Biochemist: The target is the excreted virulence factor EspC from Actinomycetes, possibly a single domain of it: MDGSADFLGTQGNYSLIRSAGRRFPGLLIQGDTLSILVSDLREVGELLETADIEEARSAASELLTEFAAMQASYEVMMKEAGIKLPYAKNP

The starting design is a 92-residue minibinder: GEENLSEYGAIVRSRREGDEYVYELIFTDPDAVEVALELYKNLPINPEANGISAREVSGDRMIIHMRLLYPAAYLHFLQRFLRGYRRKKRRQ

In silico complex, binder last:
Amino acid sequence: MDGSADFLGTQGNYSLIRSAGRRFPGLLIQGDTLSILVSDLREVGELLETADIEEARSAASELLTEFAAMQASYEVMMKEAGIKLPYAKNP
Amino acid sequence: GEENLSEYGAIVRSRREGDEYVYELIFTDPDAVEVALELYKNLPINPEANGISAREVSGDRMIIHMRLLYPAAYLHFLQRFLRGYRRKKRRQ
Repeated sequence: MDGSADFLGTQGNYSLIRSAGRRFPGLLIQGDTLSILVSDLREVGELLETADIEEARSAASELLTEFAAMQASYEVMMKEAGIKLPYAKNP
Repeated sequence: GEENLSEYGAIVRSRREGDEYVYELIFTDPDAVEVALELYKNLPINPEANGISAREVSGDRMIIHMRLLYPAAYLHFLQRFLRGYRRKKRRQ
């Protein structure tokens, strides 16, 4: 079994990687970034549990902004690599 | 640069040193210290391994120092601090 992958670019703390056998590349994120994302999502749940709806909405919006920034980096690297996106572009 | 967050009991100093972002977060009232200390104790990343430390910790003063390759941990901490402080003040 071939476990190889192609490194296709870097932007900020993100890398574009294509695993063997995959048609489209994926985004490589660091484990500490993942831990922060999990923590931010957990906070949204905690705020909902205590019925602090306005702060929960704010926390969710901030988390969405983080994911949107990740997606924007992916799209920049895909454009630079000359690879068509595997989805419709964001509005 | 320096950002005065006095309504949140905090001052933030930031600069670039080579490829690193250096932040000094200075908490100056007891409510800010309580919020910041709780966040520091529960960081989702290992602070020592990530260039994050706390010093001058007392009931009404605390300093958090960060030396980061990327600003993500700082932004995460600041966002959580501001929310925590607002929530604490609402409950008083």

What does the site look like?

Structural biologist: It is mostly helical and acidic. The binder's second helix runs Arg80, Arg83, Arg86, Arg87 and Arg90 along the target's Glu43, Asp52, Glu55 and Glu62. Binder Pro44, Ile45 and His76 gather around target Ile36, while binder Tyr70 meets a target loop. The structures, and every gain, loss or unchanged result, are computed rather than measured.

Biochemist: Let's call the best design so far the parent. What does the binder swap pair Pro44Phe + Tyr70Asn do?

Structural biologist: It is predicted to diminish binding. In the parent's loops, Pro44 rests against target Ser35, Ile36 and Ser39, its backbone hydrogen-bonded to Ser35, and Tyr70 bonds to target Gly12's backbone. The candidate has no reliable placement, so its contacts are unknown.

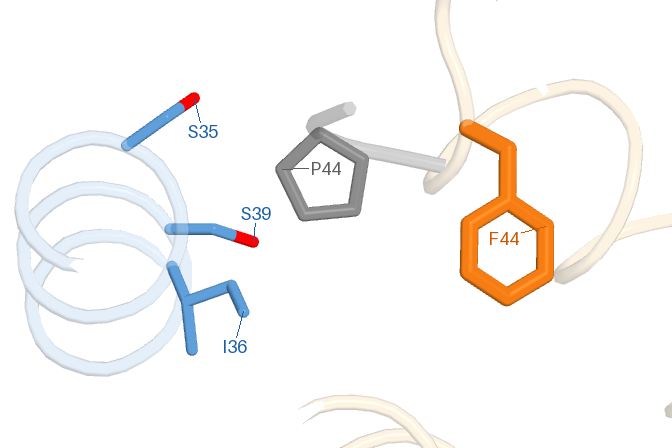
Pro44Phe overlaid on the parent's pose, with the old side chain gray, the new one orange, and target Ser35, Ile36 and Ser39 blue. Here and below, any dashes link polar atoms that lie close in one sampled model; the description keeps to bonds found in a majority of the models.

Biochemist: And His76Val + Arg86Asn, on the second helix?

Structural biologist: Predicted binding diminishes sharply. His76 hydrogen-bonds to target Asp40, and Arg86 pairs with target Glu55. The new pose is uncertain, but valine cannot supply that hydrogen bond, nor asparagine that charge.

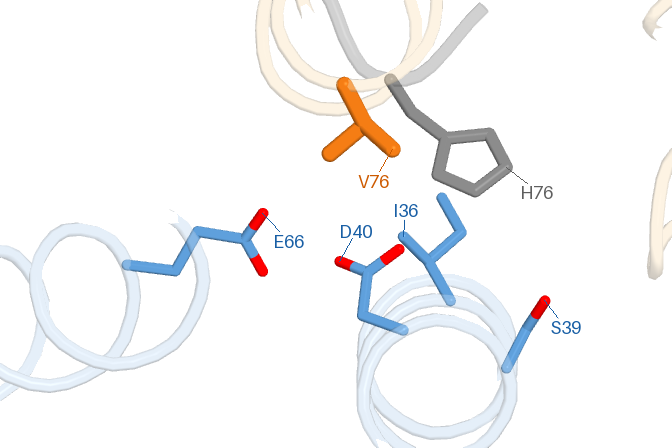
His76Val with target Ile36, Ser39, Asp40 and Glu66.

Biochemist: What about Pro44Asp + Arg90Tyr?

Structural biologist: That is predicted to diminish binding greatly, leaving no dependable pose. Arg90 bridges to target Asp52 and Glu55, and removing its charge while adding an aspartate probably suits this acidic surface poorly.

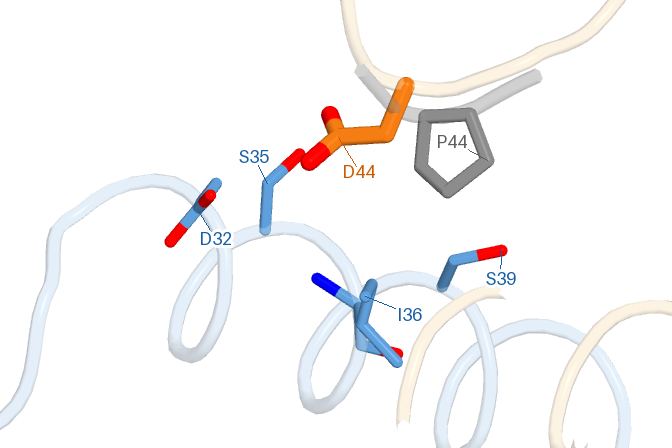
Pro44Asp overlaid on the parent's pose, near target Asp32, Ser35, Ile36 and Ser39.

Biochemist: Ile45Ala + Arg87Thr?

Structural biologist: Modelled binding diminishes steeply. Loop residue Ile45 leans on target Asp32 and Ile36. Arg87 lies against target Leu47 and Glu55, hydrogen-bonds to Thr50 and pairs with Asp52. Shorter side chains may not reach, though this candidate cannot be placed reliably.

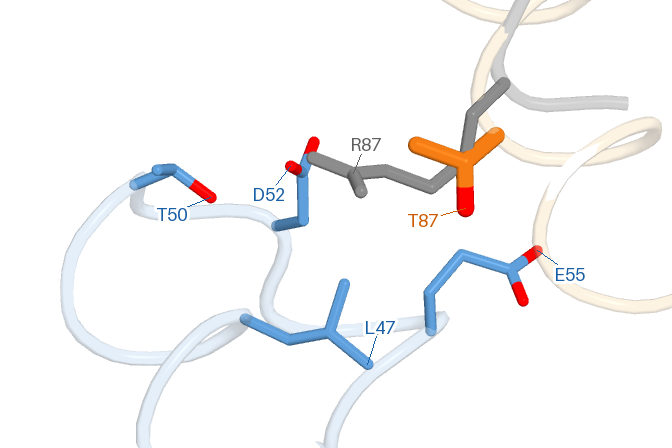
Arg87Thr with target Leu47, Thr50, Asp52 and Glu55.

Biochemist: And Ile45Val + Arg87Met, at the same positions?

Structural biologist: Binding is predicted to stay about level, so the parent stays. Valine keeps isoleucine's contacts. Methionine loses arginine's polar bonds but still covers target Leu47, and binder Arg80 gains a salt bridge to target Asp40. Retained packing and that bridge may compensate.

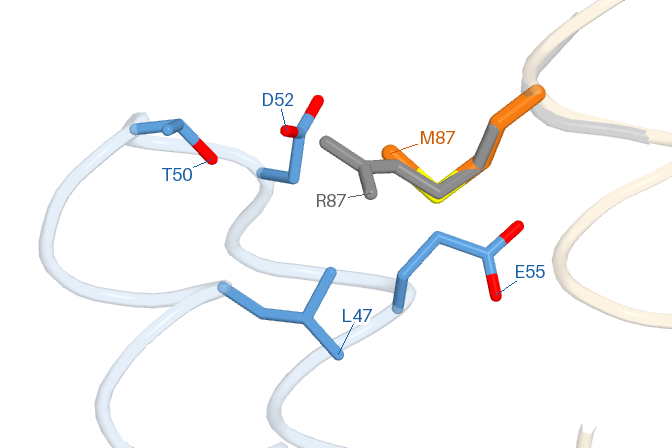
Arg87Met with target Leu47, Thr50, Asp52 and Glu55.

Biochemist: How does Asn50Glu + Ala72Gln fare?

Structural biologist: It is predicted to boost binding and becomes the parent. Asn50 only grazes target Asp32, whereas Glu50 presses against it from its loop, despite their like charges. On the second helix, Ala72 has no lasting contact and Gln72 brushes target Asn13, Tyr14, Ile36 and Glu66. These contacts don't clearly explain the gain, especially as binder Arg83 and Arg86 lose bridges to target Glu55.

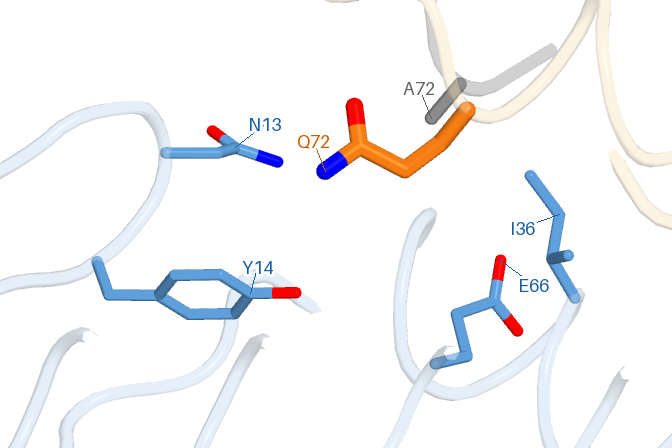
Ala72Gln with target Asn13, Tyr14, Ile36 and Glu66.

Biochemist: What about Asn46Val alone?

Structural biologist: Computed binding diminishes. Neither side chain at this loop position steadily touches the target, so contacts offer no explanation. The loop's shape may be affected.

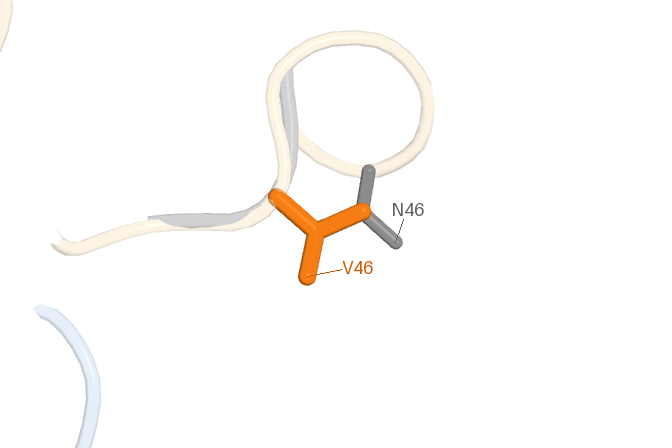
Asn46Val, with no target residue close enough to draw.

Biochemist: And Gln79Arg?

Structural biologist: This swap is predicted to boost binding and is carried forward. Like glutamine, the arginine on the second helix lies against target Glu62, but it adds a salt bridge to Glu66. Binder Arg83 also gains contacts with target Leu47, Glu55 and Ser58. A long positive side chain seems well matched to these acids.

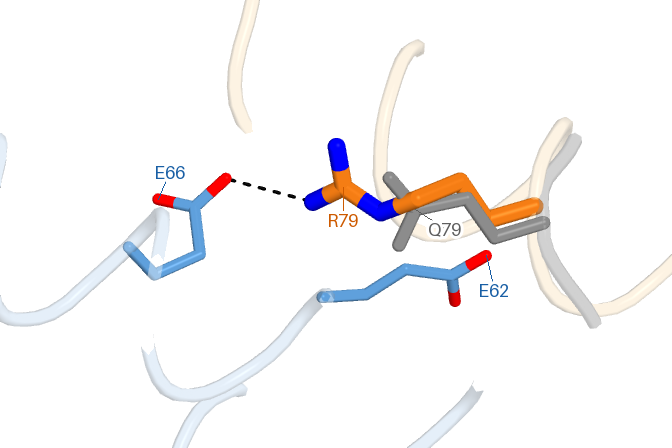
Gln79Arg with target Glu62 and Glu66.

Biochemist: Arg79Lys + Arg87Ala?

Structural biologist: Expected binding is greatly diminished. Lys79 keeps the bridge to target Glu66 and adds one to Asp40, though it leaves Glu62. Ala87 loses all of arginine's contacts, and binder Arg83 comes off target Leu47. Uncovering that leucine may contribute, but neither swap is isolated.

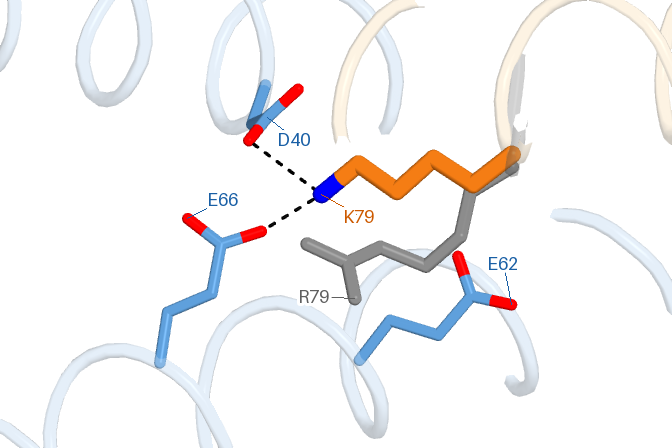
Arg79Lys with target Asp40, Glu62 and Glu66.

Biochemist: What happens with Tyr70Thr + Leu75Lys?

Structural biologist: They are predicted to diminish binding. Thr70 still touches target Asn13 but loses tyrosine's packing and hydrogen bond at Gly12, plausibly through shorter reach. Binder position 75, on the second helix, has no stable target contact either way.

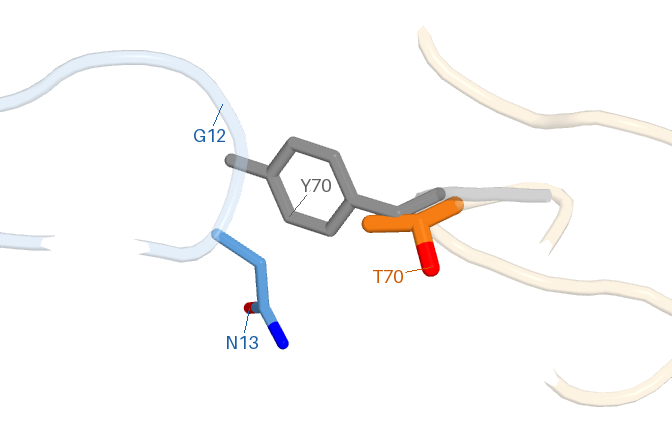
Tyr70Thr with target Gly12 and Asn13.

Biochemist: And Gln72Leu + Arg83Leu?

Structural biologist: Predicted binding diminishes severely, and the pose is unresolved. In this parent, Gln72 hydrogen-bonds to target Asn13, Tyr14 and Thr33, while Arg83 bridges target Glu43, Glu55 and Glu62. Leucine's side chain can do neither job.

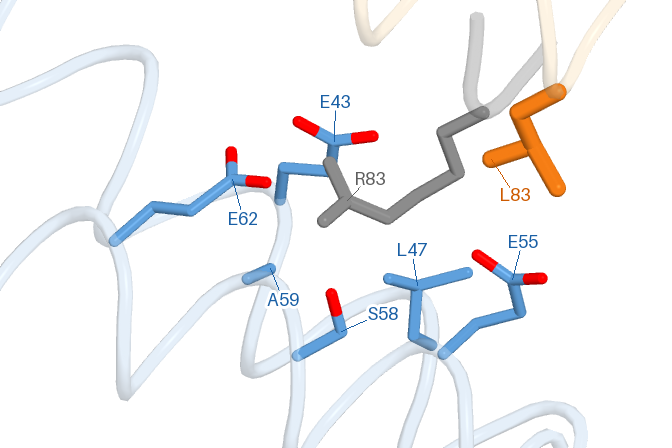
Arg83Leu with target Glu43, Leu47, Glu55 and Glu62.

Biochemist: Glu50Gln + Arg87Lys?

Structural biologist: The pair is predicted to diminish binding markedly. Gln50 trades a like-charge contact with target Asp32 for a hydrogen bond. Lys87 keeps the bridge to target Asp52 but loses Thr50, and binder Arg83 leaves target Leu47. Methionine also loses the Thr50 bond without such a drop, so that alone is an unlikely explanation.

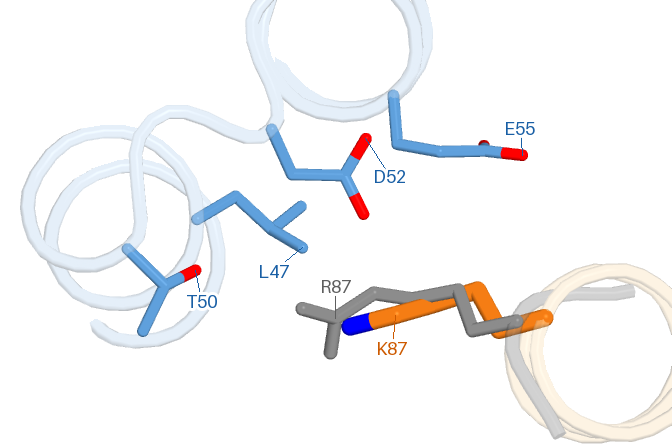
Arg87Lys with target Leu47, Thr50, Asp52 and Glu55.

Biochemist: How about Pro44Leu + Tyr70Phe?

Structural biologist: Modelled binding is much diminished, with no trustworthy pose. Leucine lacks proline's backbone restraint, and phenylalanine lacks the hydroxyl for bonding to target Gly12. Either loss could matter.

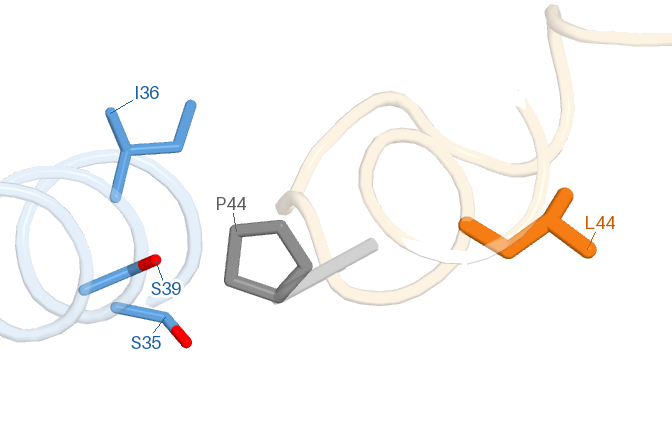
Pro44Leu overlaid on the parent's pose, near target Ser35, Ile36 and Ser39.

Biochemist: And Glu50Lys + Arg83Asn?

Structural biologist: This candidate is predicted to diminish binding sharply. Lys50 turns the like-charge contact with target Asp32 into a salt bridge, but Asn83 gives up arginine's network and merely skims target Glu62. Binder Arg79 and Arg86 lose bridges too, suggesting that Arg83 may steady its neighbours.

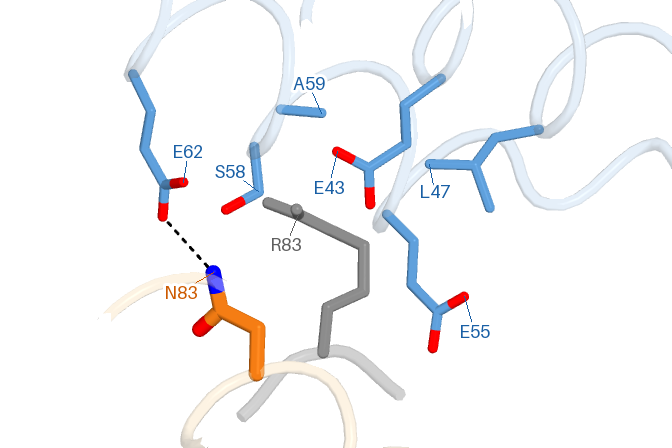
Arg83Asn with target Glu43, Glu55, Ser58 and Glu62.

Biochemist: Thr28Asn + Gln72Ile?

Structural biologist: Predicted binding is essentially unchanged, and the parent is kept. Binder loop position 28 makes no lasting target contact either way. Ile72 loses glutamine's hydrogen bonds but sits against target Asn13 and Ile36, so packing can apparently substitute here.

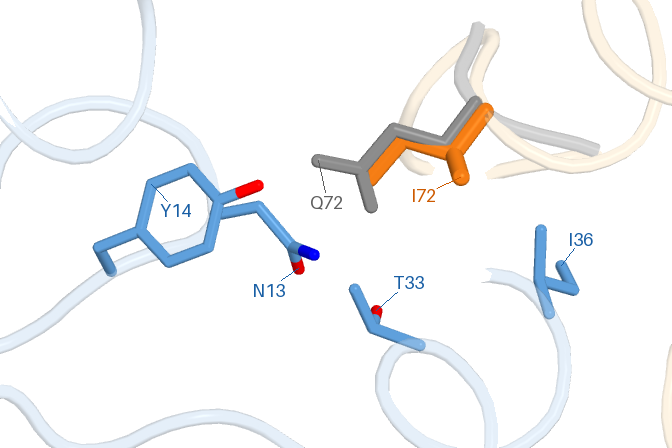
Gln72Ile with target Asn13, Tyr14, Thr33 and Ile36.

Biochemist: What of Ile45Lys + Arg79Lys?

Structural biologist: Computed binding diminishes greatly, and the new contacts are uncertain. Lysine puts a charge where Ile45 meets the target's nonpolar Ile36, and at binder position 79 it may not reproduce arginine's fit with target Glu62 and Glu66.

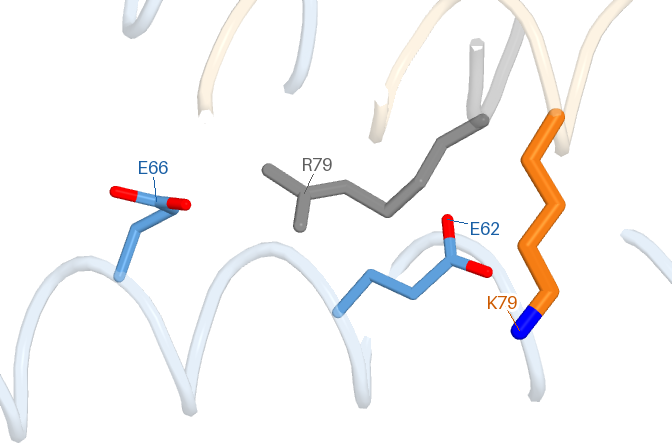
Arg79Lys overlaid on the parent's pose, near target Glu62 and Glu66.

Biochemist: And Leu25Phe + His76Phe?

Structural biologist: Together they are predicted to boost binding, giving a new parent. Phe76 forfeits histidine's hydrogen bond to target Asp40 but extends its packing from Ile36 to Ser39 and Asp40. The larger, nonpolar ring may fit better. Binder position 25, on the third strand, has no steady target contact before or after, but could contribute through the fold.

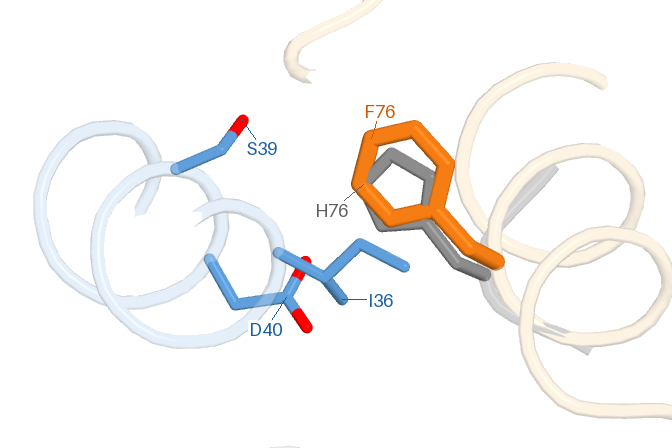
His76Phe with target Ile36, Ser39 and Asp40.

Biochemist: What does Arg80Tyr do?

Structural biologist: On its own, it is predicted to diminish binding drastically. Arg80 hydrogen-bonds to target Ser39 and bridges Asp40 and Glu43. No reliable pose emerges with tyrosine, whose neutral ring presumably cannot replace those charge pairs.

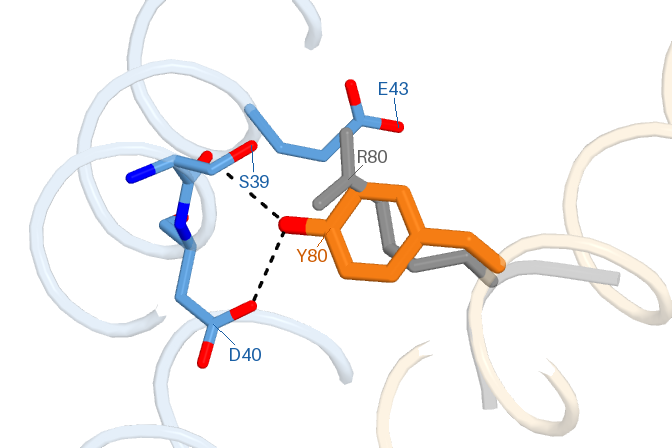
Arg80Tyr with target Ser39, Asp40 and Glu43.

Biochemist: And Ile45His + Arg90Lys?

Structural biologist: Expected binding diminishes steeply. His45 loses isoleucine's hold on target Asp32 and Ile36, and binder Pro44 lets go of target Ser35 and Ile36, suggesting that the loop shifts. Lys90 keeps the bridge to target Asp52 but not Glu55.

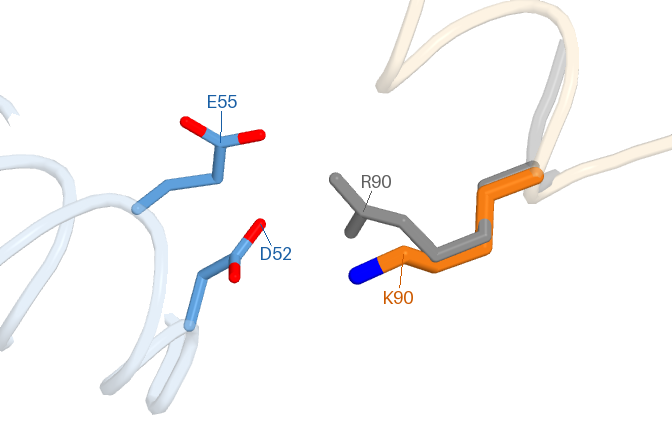
Arg90Lys with target Asp52 and Glu55.

Biochemist: Which design comes out best overall?

Structural biologist: The one carrying Leu25Phe + Asn50Glu + Ala72Gln + His76Phe + Gln79Arg, which together are predicted to boost binding greatly over the start, with a confidently modelled interface: GEENLSEYGAIVRSRREGDEYVYEFIFTDPDAVEVALELYKNLPINPEAEGISAREVSGDRMIIHMRLLYPQAYLFFLRRFLRGYRRKKRRQ

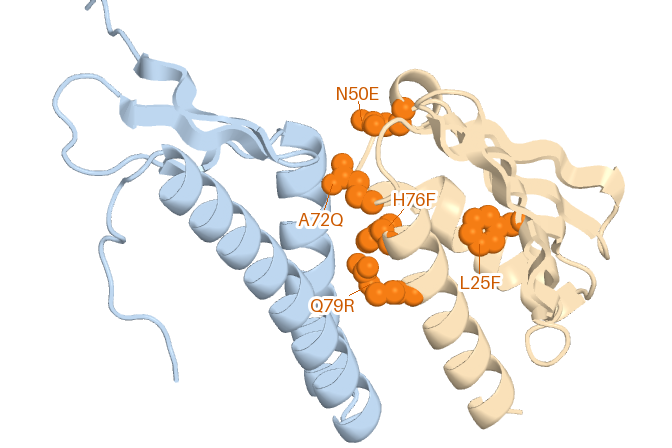
The final complex, with the target pale blue, the binder pale orange and side chains differing from the start as orange spheres.

Biochemist: So what does this target want from a binder?

Structural biologist: The predictions favor a helix of arginines facing its acids. Binder Arg79 pairs with target Asp40, Glu62 and Glu66, Arg80 with Asp40 and Glu43, and Arg83 with Glu43, Glu55 and Glu62. Binder Arg86, Arg87 and Arg90 cover the target's Asp52 and Glu55 patch. Position 87 seems to need length to reach target Leu47, though the methionine candidate holds level and the lysine candidate does not.

Around target Ile36, they favor close packing from binder Pro44, isoleucine or valine at 45, glutamine or isoleucine at 72, and Phe76, with Tyr70 reaching the target's Gly12 backbone.

They disfavor shortening the arginines, assuming lysine is equivalent, replacing Pro44 or Tyr70, and putting tiny or polar residues at 45. Even binder Asn46, without steady contacts, is preferred to valine. Only positions 46, 79 and 80 have swaps in isolation, so the other preferences are inferred from pairs.